# Shaping an antibody against an Oligoflexus response regulator

The target was a response regulator from Oligoflexus, possibly just one domain of the full protein. Response regulators typically relay signals in bacterial two-component systems. The site spanned loop, strand and helical surfaces, where charged side chains lay among hydrophobic ones.

Target sequence: MAEPQRFAILIVDDEQDLCESLAYVLEDFGFETSTATTTAQAYHQIMNGRVDIVLSDVRMPGENGVEMIRRVRKQKPHEPVFILMTGFTDISEKDALAAGAEVMLRKPVKLEQLQVLLERIRKQLQEKAPA

Starting antibody Fv: VH: EVKLHQSGAELVNPGASVKISCKAPGYTSTFYYLEWVKQRPGHGLEWIGEILTLDGDTNYNEKFKDKATFTADTSSNTAYMQLSSLTSDDSAVYYCAKLTLAYWGQGTTVTVSS VL: DIELTQSPSSMYASLGERVTITCKASQDIKGAVNWFQQKPGKSPKTLIYHNDKLDDGVPSRFSGSGSGQDYSLIISSLEFEDMGIYYCLQHYQLPFTFGGGTKLELK

Structure prediction before any mutation:
Amino acid sequence: MAEPQRFAILIVDDEQDLCESLAYVLEDFGFETSTATTTAQAYHQIMNGRVDIVLSDVRMPGENGVEMIRRVRKQKPHEPVFILMTGFTDISEKDALAAGAEVMLRKPVKLEQLQVLLERIRKQLQEKAPA
Amino acid sequence: EVKLHQSGAELVNPGASVKISCKAPGYTSTFYYLEWVKQRPGHGLEWIGEILTLDGDTNYNEKFKDKATFTADTSSNTAYMQLSSLTSDDSAVYYCAKLTLAYWGQGTTVTVSS
Amino acid sequence: DIELTQSPSSMYASLGERVTITCKASQDIKGAVNWFQQKPGKSPKTLIYHNDKLDDGVPSRFSGSGSGQDYSLIISSLEFEDMGIYYCLQHYQLPFTFGGGTKLELK
Repeated sequence: MAEPQRFAILIVDDEQDLCESLAYVLEDFGFETSTATTTAQAYHQIMNGRVDIVLSDVRMPGENGVEMIRRVRKQKPHEPVFILMTGFTDISEKDALAAGAEVMLRKPVKLEQLQVLLERIRKQLQEKAPA
Repeated sequence: EVKLHQSGAELVNPGASVKISCKAPGYTSTFYYLEWVKQRPGHGLEWIGEILTLDGDTNYNEKFKDKATFTADTSSNTAYMQLSSLTSDDSAVYYCAKLTLAYWGQGTTVTVSS
Repeated sequence: DIELTQSPSSMYASLGERVTITCKASQDIKGAVNWFQQKPGKSPKTLIYHNDKLDDGVPSRFSGSGSGQDYSLIISSLEFEDMGIYYCLQHYQLPFTFGGGTKLELK
């Protein structure tokens, strides 16, 4: 009997403790997790591994999360799914979606909201998965 | 350019309810906050609240939390605002807008008869 | 709630004139300001989003600037089609709030 595929989430935030806390929660939601504390680490993992979903803060030292999406989309126009988390001043929603984000959530993001969101995205990914 | 399309004008009795629709025609693969705004002559523009098109999460302006109820049908890219217990103060043009008020619908005039 | 005080409430200006409309917030809103134009019987149209970013199809004579509590919409050389009512909006925190509007009329 075939094992169900667990989708992989990359968590991107410059605070390592936050990444680890989210990883614990998202594994409880049934995802494989990895973490990155810079956009360079995140980009490398996206290009060199299996990443289905990226959950990223927008504001990080140096390159911000939207700039990272633009770089990824030059090579991977349709994957991974990007979920951004932002304060109201970090970047416009218009710019984030134009860059290729699936959604840009306003902080604070509730764990219950995140669970509902990720289950919806899991279903979308399952429906679009090639045979 | 594709614009938000709102349902037509409403003439309603005091105490009734009305439901306004807002649809993004065309295909979209992204999710966003849909904003609702009220405009009365002499009262300017007022933000009523918003709904996230992905999961239906809502944020209401406290002034309108007992007046307006938002829903969304993600399969049809349509959001709804229901206004309840209508009074003459609710006579206004109501707009939907998206991408943090970057794009606006054409407006829906609601007239509460005396 | 963050209050936006928009000035002037109305003004007359001549073709080719530089027009400045101001929006003062009751607290630092860190550039989270949009500017709209509304013509009679029409919905608002976005000119500037997020402080200083020109929306698609908006003429380059429109610009936005500011920081902290103080923001401005500038029309570098007024044209006939620029008549209407102008609004600012803060989107720094909920609830979003609008300025009271500035009616711009041709002298």

Binder residues carry a VH or VL label and are numbered sequentially along each chain, not by an antibody scheme. Unlabelled residues belong to the target. All structures and changes in binding were computed rather than measured. Each variant was made from the running best and compared with it.

## 1. A substitution in CDR-L2

Changing VL Asp55 to Asn gave a better predicted binder, which became the running best. The aspartate had formed a salt bridge with the target's Lys94. The neutral asparagine only grazed that lysine, and neighbouring VL Asp56 took up the bridge. One acid may have suited this spot better than two adjacent, mutually repelling ones.

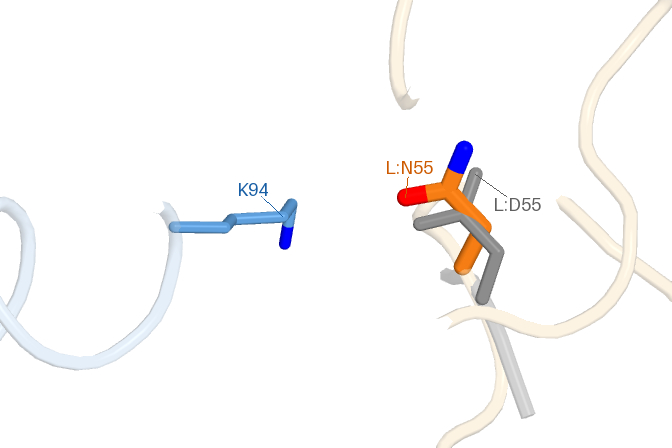
VL Asp55 to Asn, with the old side chain in gray, the new one in orange and the target's Lys94 in blue. These views use one predicted model apiece and draw its polar contacts as dashes; the text counts only contacts that most of the models share.

## 2. A substitution in CDR-L3

With VL Phe96 to Met, the modelled interaction got weaker, so the phenylalanine stayed. Its ring had lightly touched Arg106, whereas methionine found no steady contact. VH Tyr33 also lost its hydrogen bonds to Glu93 and the Arg106 backbone, suggesting that the rigid ring helped organize its surroundings.

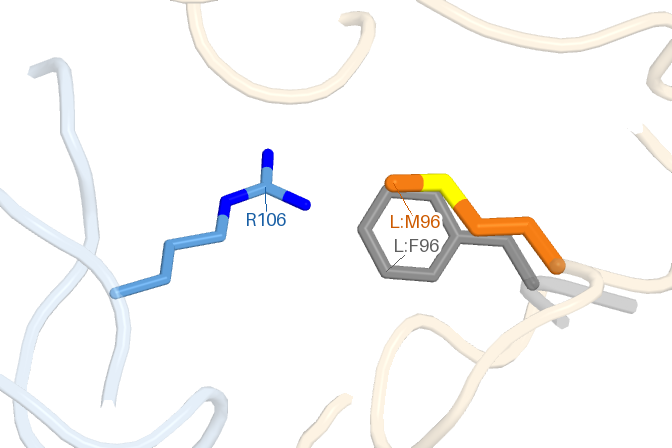
VL Phe96 to Met beside the target's Arg106.

## 3. CDR-H1, CDR-H3 and CDR-L1

The combination of VH Phe31 to Met, VH Ala102 to Asp and VL Lys30 to Asn underperformed in silico and was dropped. VH Phe31 had rested against Glu102, Val103 and Arg120, with a backbone-to-backbone hydrogen bond to Glu102. Methionine lay against Val103 and Leu105 instead. The other two positions had little target contact before or after.

VH Lys98 gained a salt bridge to Glu93, but VH Glu35 lost its bridge to Arg106 and VH Tyr33 lost its hydrogen bonds. Those losses may have outweighed the gains, though no single substitution could be blamed.

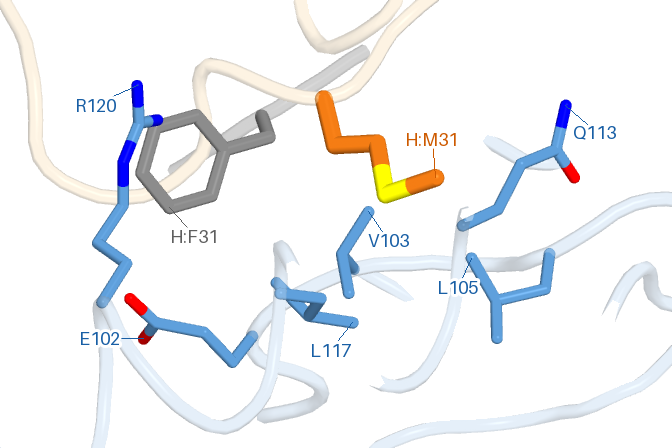
VH Phe31 to Met among the target's Glu102, Val103, Leu105 and Arg120.

## 4. Two aromatic positions in CDR-H1

Pairing VH Phe31 to Ile with VH Tyr33 to Phe left predicted binding about the same, and the running best stood. Isoleucine kept Val103 and Arg120 but let go of Glu102. Without a hydroxyl, VH Phe33 lost the hydrogen bond to the Arg106 backbone, yet it still leaned on that arginine and bonded to Glu93 through its own backbone. Either the lost contacts mattered little, or the substitutions offset each other.

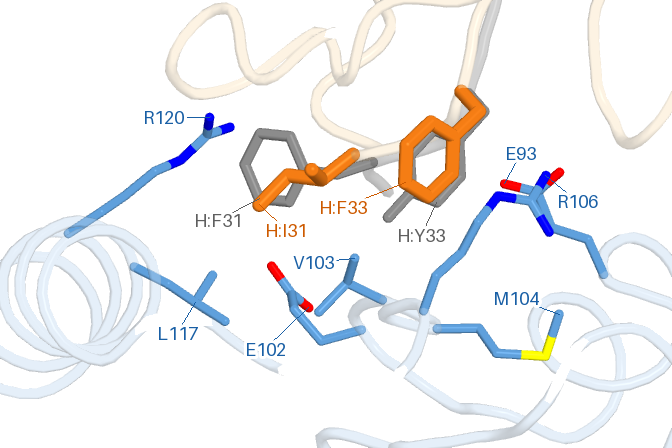
VH Phe31 to Ile and VH Tyr33 to Phe, with the target's Glu93, Glu102, Val103, Arg106 and Arg120.

## 5. A shorter acid in CDR-H2

VH Glu50 to Asp made no appreciable difference in silico and was not adopted. The shorter side chain gave up its packing against Arg106 but preserved the salt bridge. Charge appeared to matter more here than length.

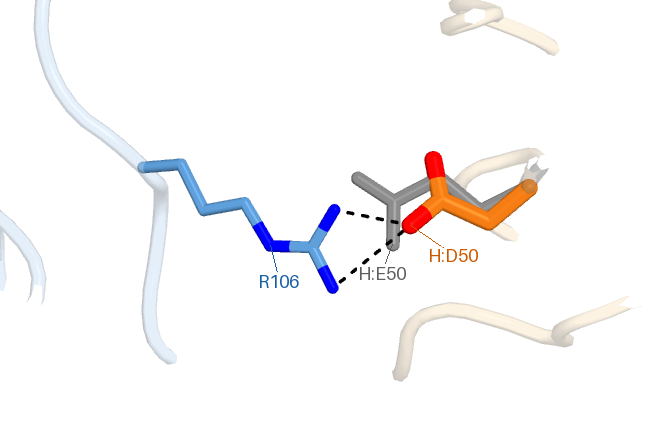
VH Glu50 to Asp next to the target's Arg106.

## 6. Across the VH loops

A variant carrying VH Tyr33 to Phe, VH Leu54 to His and VH Tyr103 to Asp was predicted to bind far worse and was discarded. VH Phe33 kept its Arg106 packing but lost the tyrosine's hydrogen bonds. In CDR-H2, histidine met Val116 in place of leucine's partners, Leu117 and Arg120. In CDR-H3, aspartate lost the tyrosine's contact with Lys94 despite its complementary charge. The binder also shifted on the target, making the individual effects hard to separate.

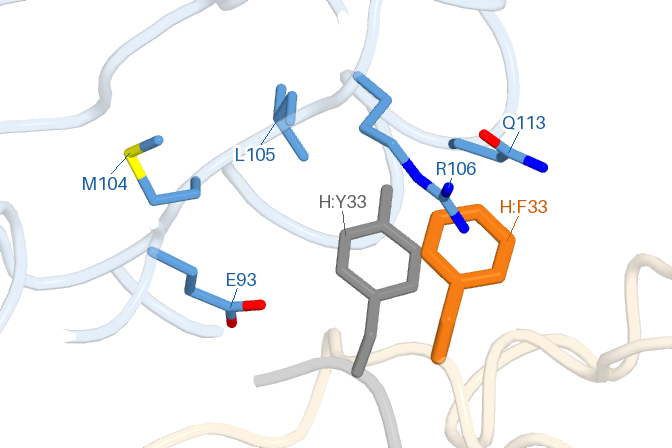
VH Tyr33 to Phe near the target's Glu93, Leu105 and Arg106.

## 7. CDR-H1 and CDR-H2

Together, VH Phe31 to Leu and VH Asp55 to Asn outperformed the running best in silico, and both were carried forward. Leucine gave up Glu102 and Arg120 and settled against Val103 and Leu117, a hydrophobic pair suited to an aliphatic side chain.

Like the aspartate before it, VH Asn55 only skimmed Gln113 and Val116, now brushing Leu117 too. Removing a charge beside this largely nonpolar surface may have helped. Nearby, VH Asp57 gained contact with Gln113, while VH Leu54 lost its Leu117 contact and its backbone hydrogen bond to Arg120.

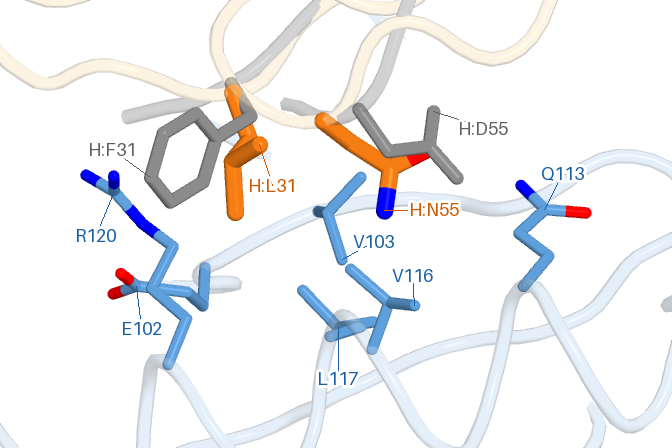
VH Phe31 to Leu and VH Asp55 to Asn, with the target's Val103, Gln113, Val116 and Leu117.

## 8. An aromatic ring in CDR-H2

VH Leu52 to Tyr produced a poorer predicted binder, so leucine remained. Leucine had sat at the fringe of Val103 and Leu105, and tyrosine made fuller contact with Leu105 and Gln113. However, VH Tyr33 lost its bond to the Arg106 backbone, VH Glu50 its packing against Arg106, and VH Tyr103 a hydrogen bond to Lys94. The added bulk seemed to win local contact at the expense of the wider fit.

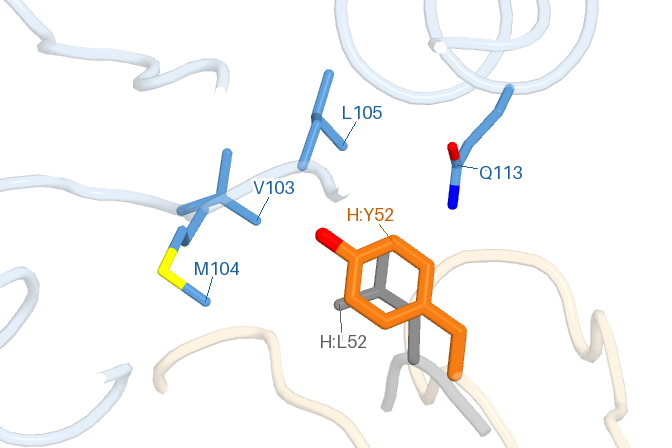
VH Leu52 to Tyr alongside the target's Val103, Leu105 and Gln113.

## 9. CDR-H3 and CDR-L3

Combining VH Tyr103 to Ile, VL His91 to Asp and VL Tyr92 to Trp made the modelled interaction much weaker, and none was kept. Isoleucine lost the tyrosine's hydrogen bond and packing with Lys94. VL position 91 had no steady target contact in either form, while tryptophan pressed on Phe88, which its predecessor had only grazed. The binder changed position and VH Tyr33 lost its hydrogen bonds, a disruption that the new aromatic contact apparently could not repay.

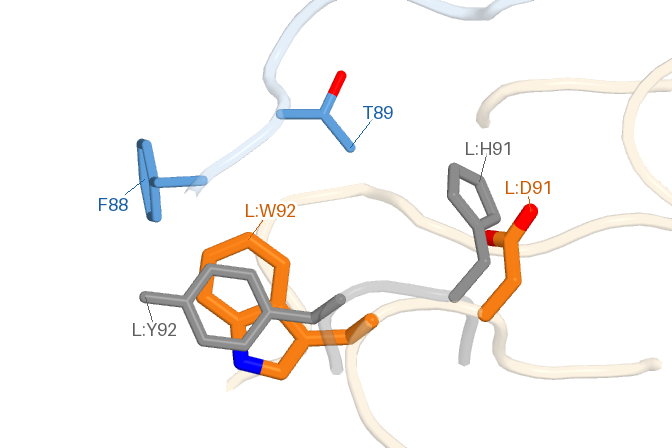
VL Tyr92 to Trp and VL His91 to Asp, with the target's Phe88 and Thr89.

## 10. CDR-H1, CDR-H3 and CDR-L3

The set of VH Tyr32 to Phe, VH Thr100 to Lys and VL Phe96 to Ala was expected to reduce affinity sharply and was rejected. The binder could not be placed reliably, so its new contacts were unknown. VH Thr100 had bonded to Glu93 through both backbone and side chain, whereas the two aromatics had made only light contact. A long lysine may not have fitted there, and alanine may have left a cavity, but neither effect was isolated.

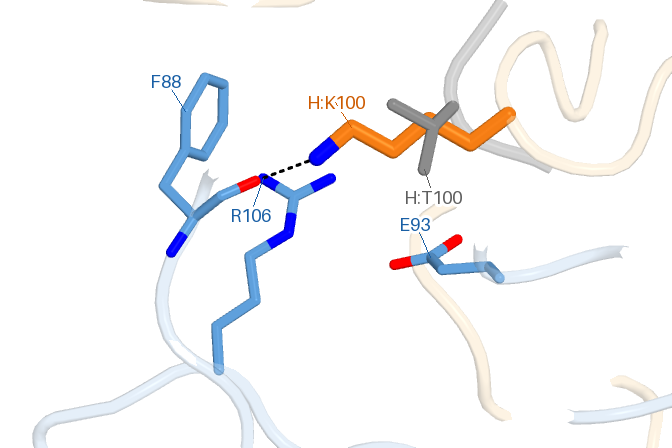
VH Thr100 to Lys, shown with the target's Phe88, Glu93 and Arg106.

## 11. CDR-L2 and CDR-L3

VL Lys53 to His, together with VL Tyr92 to Trp, was predicted to bind worse, leaving the running best unchanged. Histidine replaced the lysine's salt bridge to Asp95 with a hydrogen bond, while tryptophan made closer contact with Phe88 and Thr89. Because histidine is mostly neutral, the lost charge pairing was a plausible cost, although the tryptophan could also have contributed.

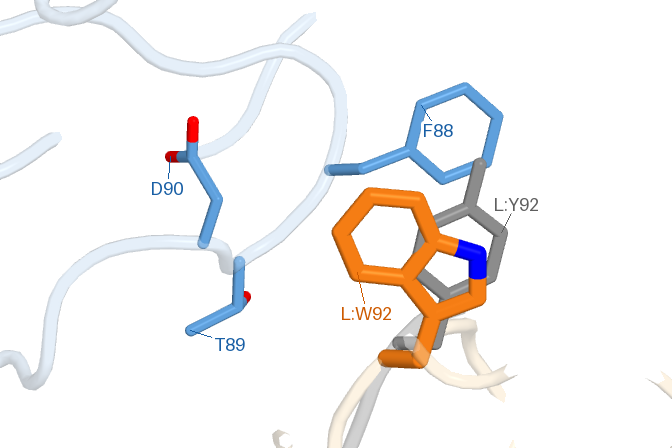
VL Tyr92 to Trp by the target's Phe88, Thr89 and Asp90.

## 12. CDR-H2 and CDR-H3

With VH Leu54 to Met, VH Gly56 to Ser and VH Leu99 to Ile, the modelled interaction got stronger, and all three entered the running best. Methionine stayed against Arg120 and regained the backbone hydrogen bond to it. Serine just reached Gln113, and isoleucine kept the leucine's partners, Glu93, Lys94 and Leu97.

Elsewhere, VH Tyr33 closed in on Glu93, VH Leu52 met Val103, and VH Thr100 gained a hydrogen bond to Arg106, though VH Tyr103 no longer lay against Lys94. The pattern suggested a snugger overall fit, with credit belonging to the group.

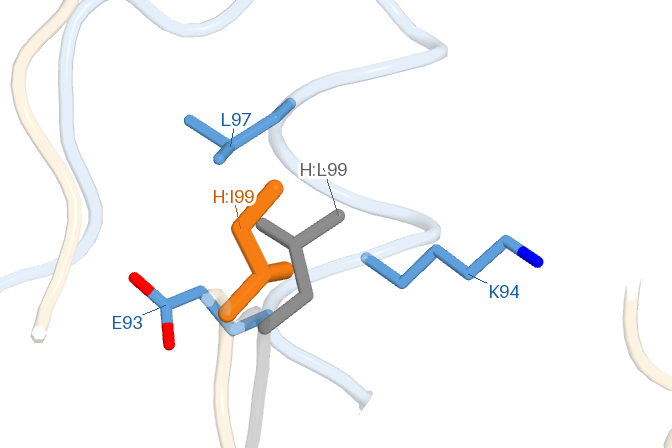
VH Leu99 to Ile amid the target's Glu93, Lys94 and Leu97.

## 13. An acidic position in CDR-L2

VL Asp56 to Ser yielded a far poorer predicted binder and was set aside. The salt bridge to Lys94 gave way to a glancing contact, and VL Phe96 lost its packing against Arg106. With VL position 55 already neutral, this substitution removed the pair's remaining acid, which probably explained the contrast with variant 1.

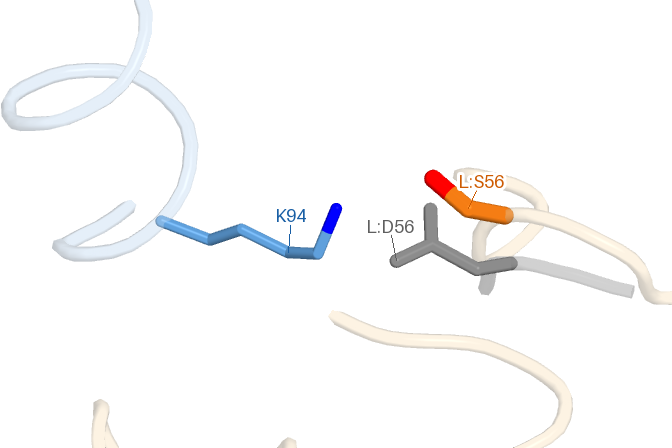
VL Asp56 to Ser beside the target's Lys94.

## 14. A proline in CDR-H3

VH Ile99 to Pro underperformed by a wide margin in silico, so isoleucine was retained. Proline still touched Glu93 and Lys94 but no longer reached Leu97. Despite some new contacts elsewhere, those that VH Tyr33, VH Leu52 and VH Thr100 had gained in variant 12 disappeared. Proline's short reach and constrained backbone may both have hurt the fit.

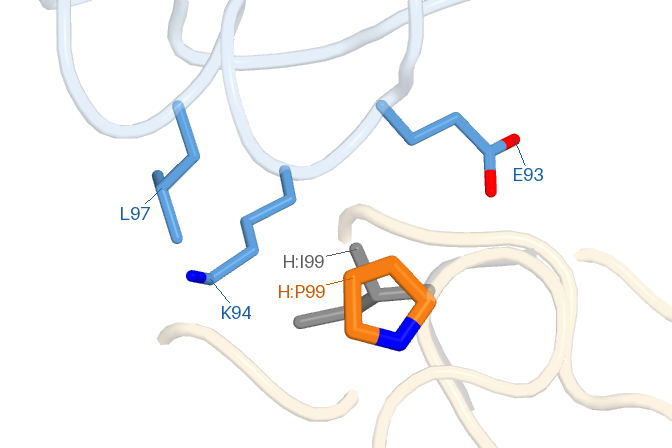
VH Ile99 to Pro with the target's Glu93, Lys94 and Leu97.

## 15. A reversion in CDR-H1

Reverting VH Leu31 to Phe was predicted to make binding far worse, and leucine stayed. Phenylalanine recovered the backbone hydrogen bond with Glu102 and kept Val103, but lost Leu117. VH Tyr33 also lost its Glu93 packing, and VH Thr100 its bond to Arg106. This variant isolated the predicted preference for leucine, at least in this background, and suggested that side-chain shape counted for more than the recovered bond.

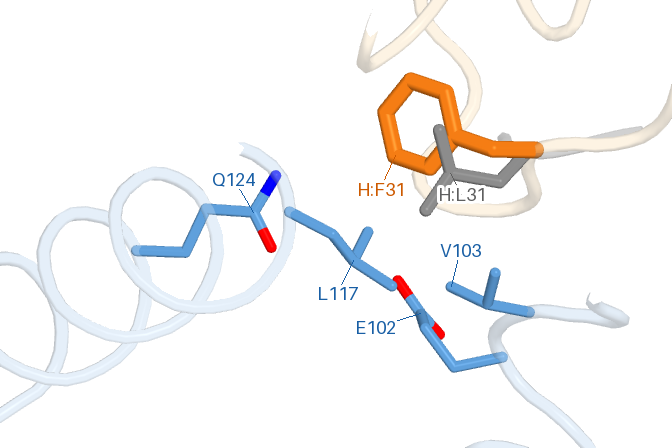
VH Leu31 to Phe near the target's Glu102, Val103 and Leu117.

## 16. CDR-H1 and CDR-L3

Introducing VH Glu35 to Tyr, VL Tyr92 to Lys and VL Phe96 to Leu was expected to reduce affinity, and the variant was dropped. VH Tyr35 offered hydrogen bonds to Glu93 and Arg106 in place of the Arg106 salt bridge. VL Lys92 touched Thr89 rather than Phe88, and VL Leu96 lost the ring's contact with Arg106. Depriving that arginine of both an acid and an aromatic neighbour was a likely cost.

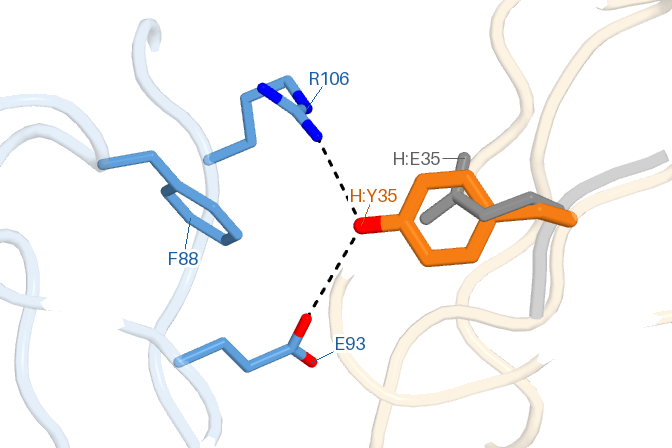
VH Glu35 to Tyr with the target's Phe88, Glu93 and Arg106.

## 17. CDR-H3, the VL framework and CDR-L2

VH Thr100 to Val, VL Tyr49 to Phe and VL Asp56 to Gly together made a much poorer predicted binder, which was not kept. No trustworthy binding geometry emerged. The substitutions removed the threonine hydroxyl that had bonded to Glu93 and Arg106, the tyrosine hydroxyl that had bonded to Asp95, and the acid paired with Lys94. Losing that acid alone had been very costly in variant 13, so the hydroxyls' share remained uncertain.

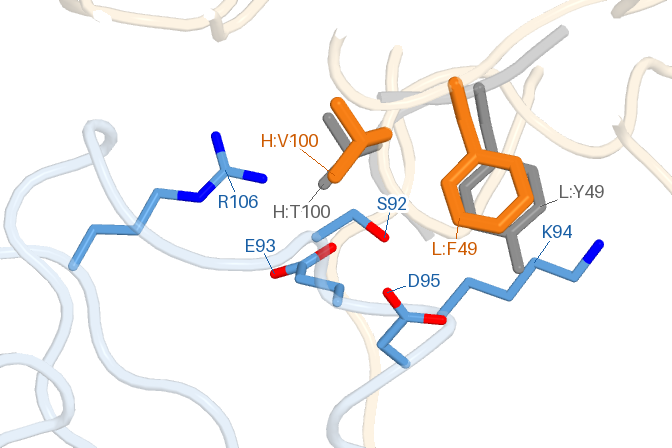
VL Tyr49 to Phe and VH Thr100 to Val, with the target's Ser92, Glu93, Lys94, Asp95 and Arg106.

## What this target wants from a binder

The overall best was variant 12, which had a confidently modelled interface and was predicted to bind far better than the start. It carried VH Phe31 to Leu, VH Leu54 to Met, VH Asp55 to Asn, VH Gly56 to Ser, VH Leu99 to Ile and VL Asp55 to Asn.

Final design: VH: EVKLHQSGAELVNPGASVKISCKAPGYTSTLYYLEWVKQRPGHGLEWIGEILTMNSDTNYNEKFKDKATFTADTSSNTAYMQLSSLTSDDSAVYYCAKITLAYWGQGTTVTVSS VL: DIELTQSPSSMYASLGERVTITCKASQDIKGAVNWFQQKPGKSPKTLIYHNDKLNDGVPSRFSGSGSGQDYSLIISSLEFEDMGIYYCLQHYQLPFTFGGGTKLELK

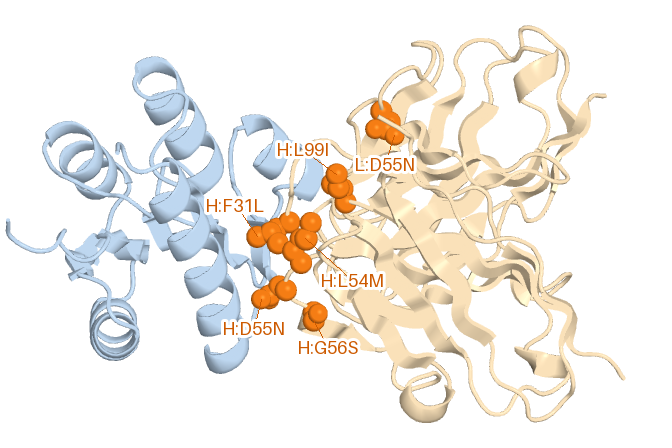
The whole final complex, with the target in pale blue, the binder in pale orange and side chains that differ from the start as orange spheres.

The predictions favored well-placed partners for the target's charges. Arg106 was met by acids at VH positions 35 and 50, with either acid tolerated at the latter, and by the rings of VH Tyr33 and VL Phe96. Lys94 was best served by an acid at VL position 56 beside neutral VL Asn55, with VH Tyr103 adding a hydrogen bond. Small, polar VH Thr100 engaged Glu93, while VL Tyr49 and VL Lys53 held Asp95, although these three were only altered in combinations.

On the less polar surfaces, the predictions favored medium-sized hydrophobic side chains: VH Leu31 against Val103 and Leu117, VH Leu52 against Val103, and VH Ile99 reaching Leu97. They disfavored phenylalanine at VH position 31, tyrosine at VH position 52, proline at VH position 99, and removal of the VL Asp56 charge or the VL Phe96 ring. Extra local contact tended not to improve predicted binding when the network around Glu93, Lys94 and Arg106 loosened in exchange.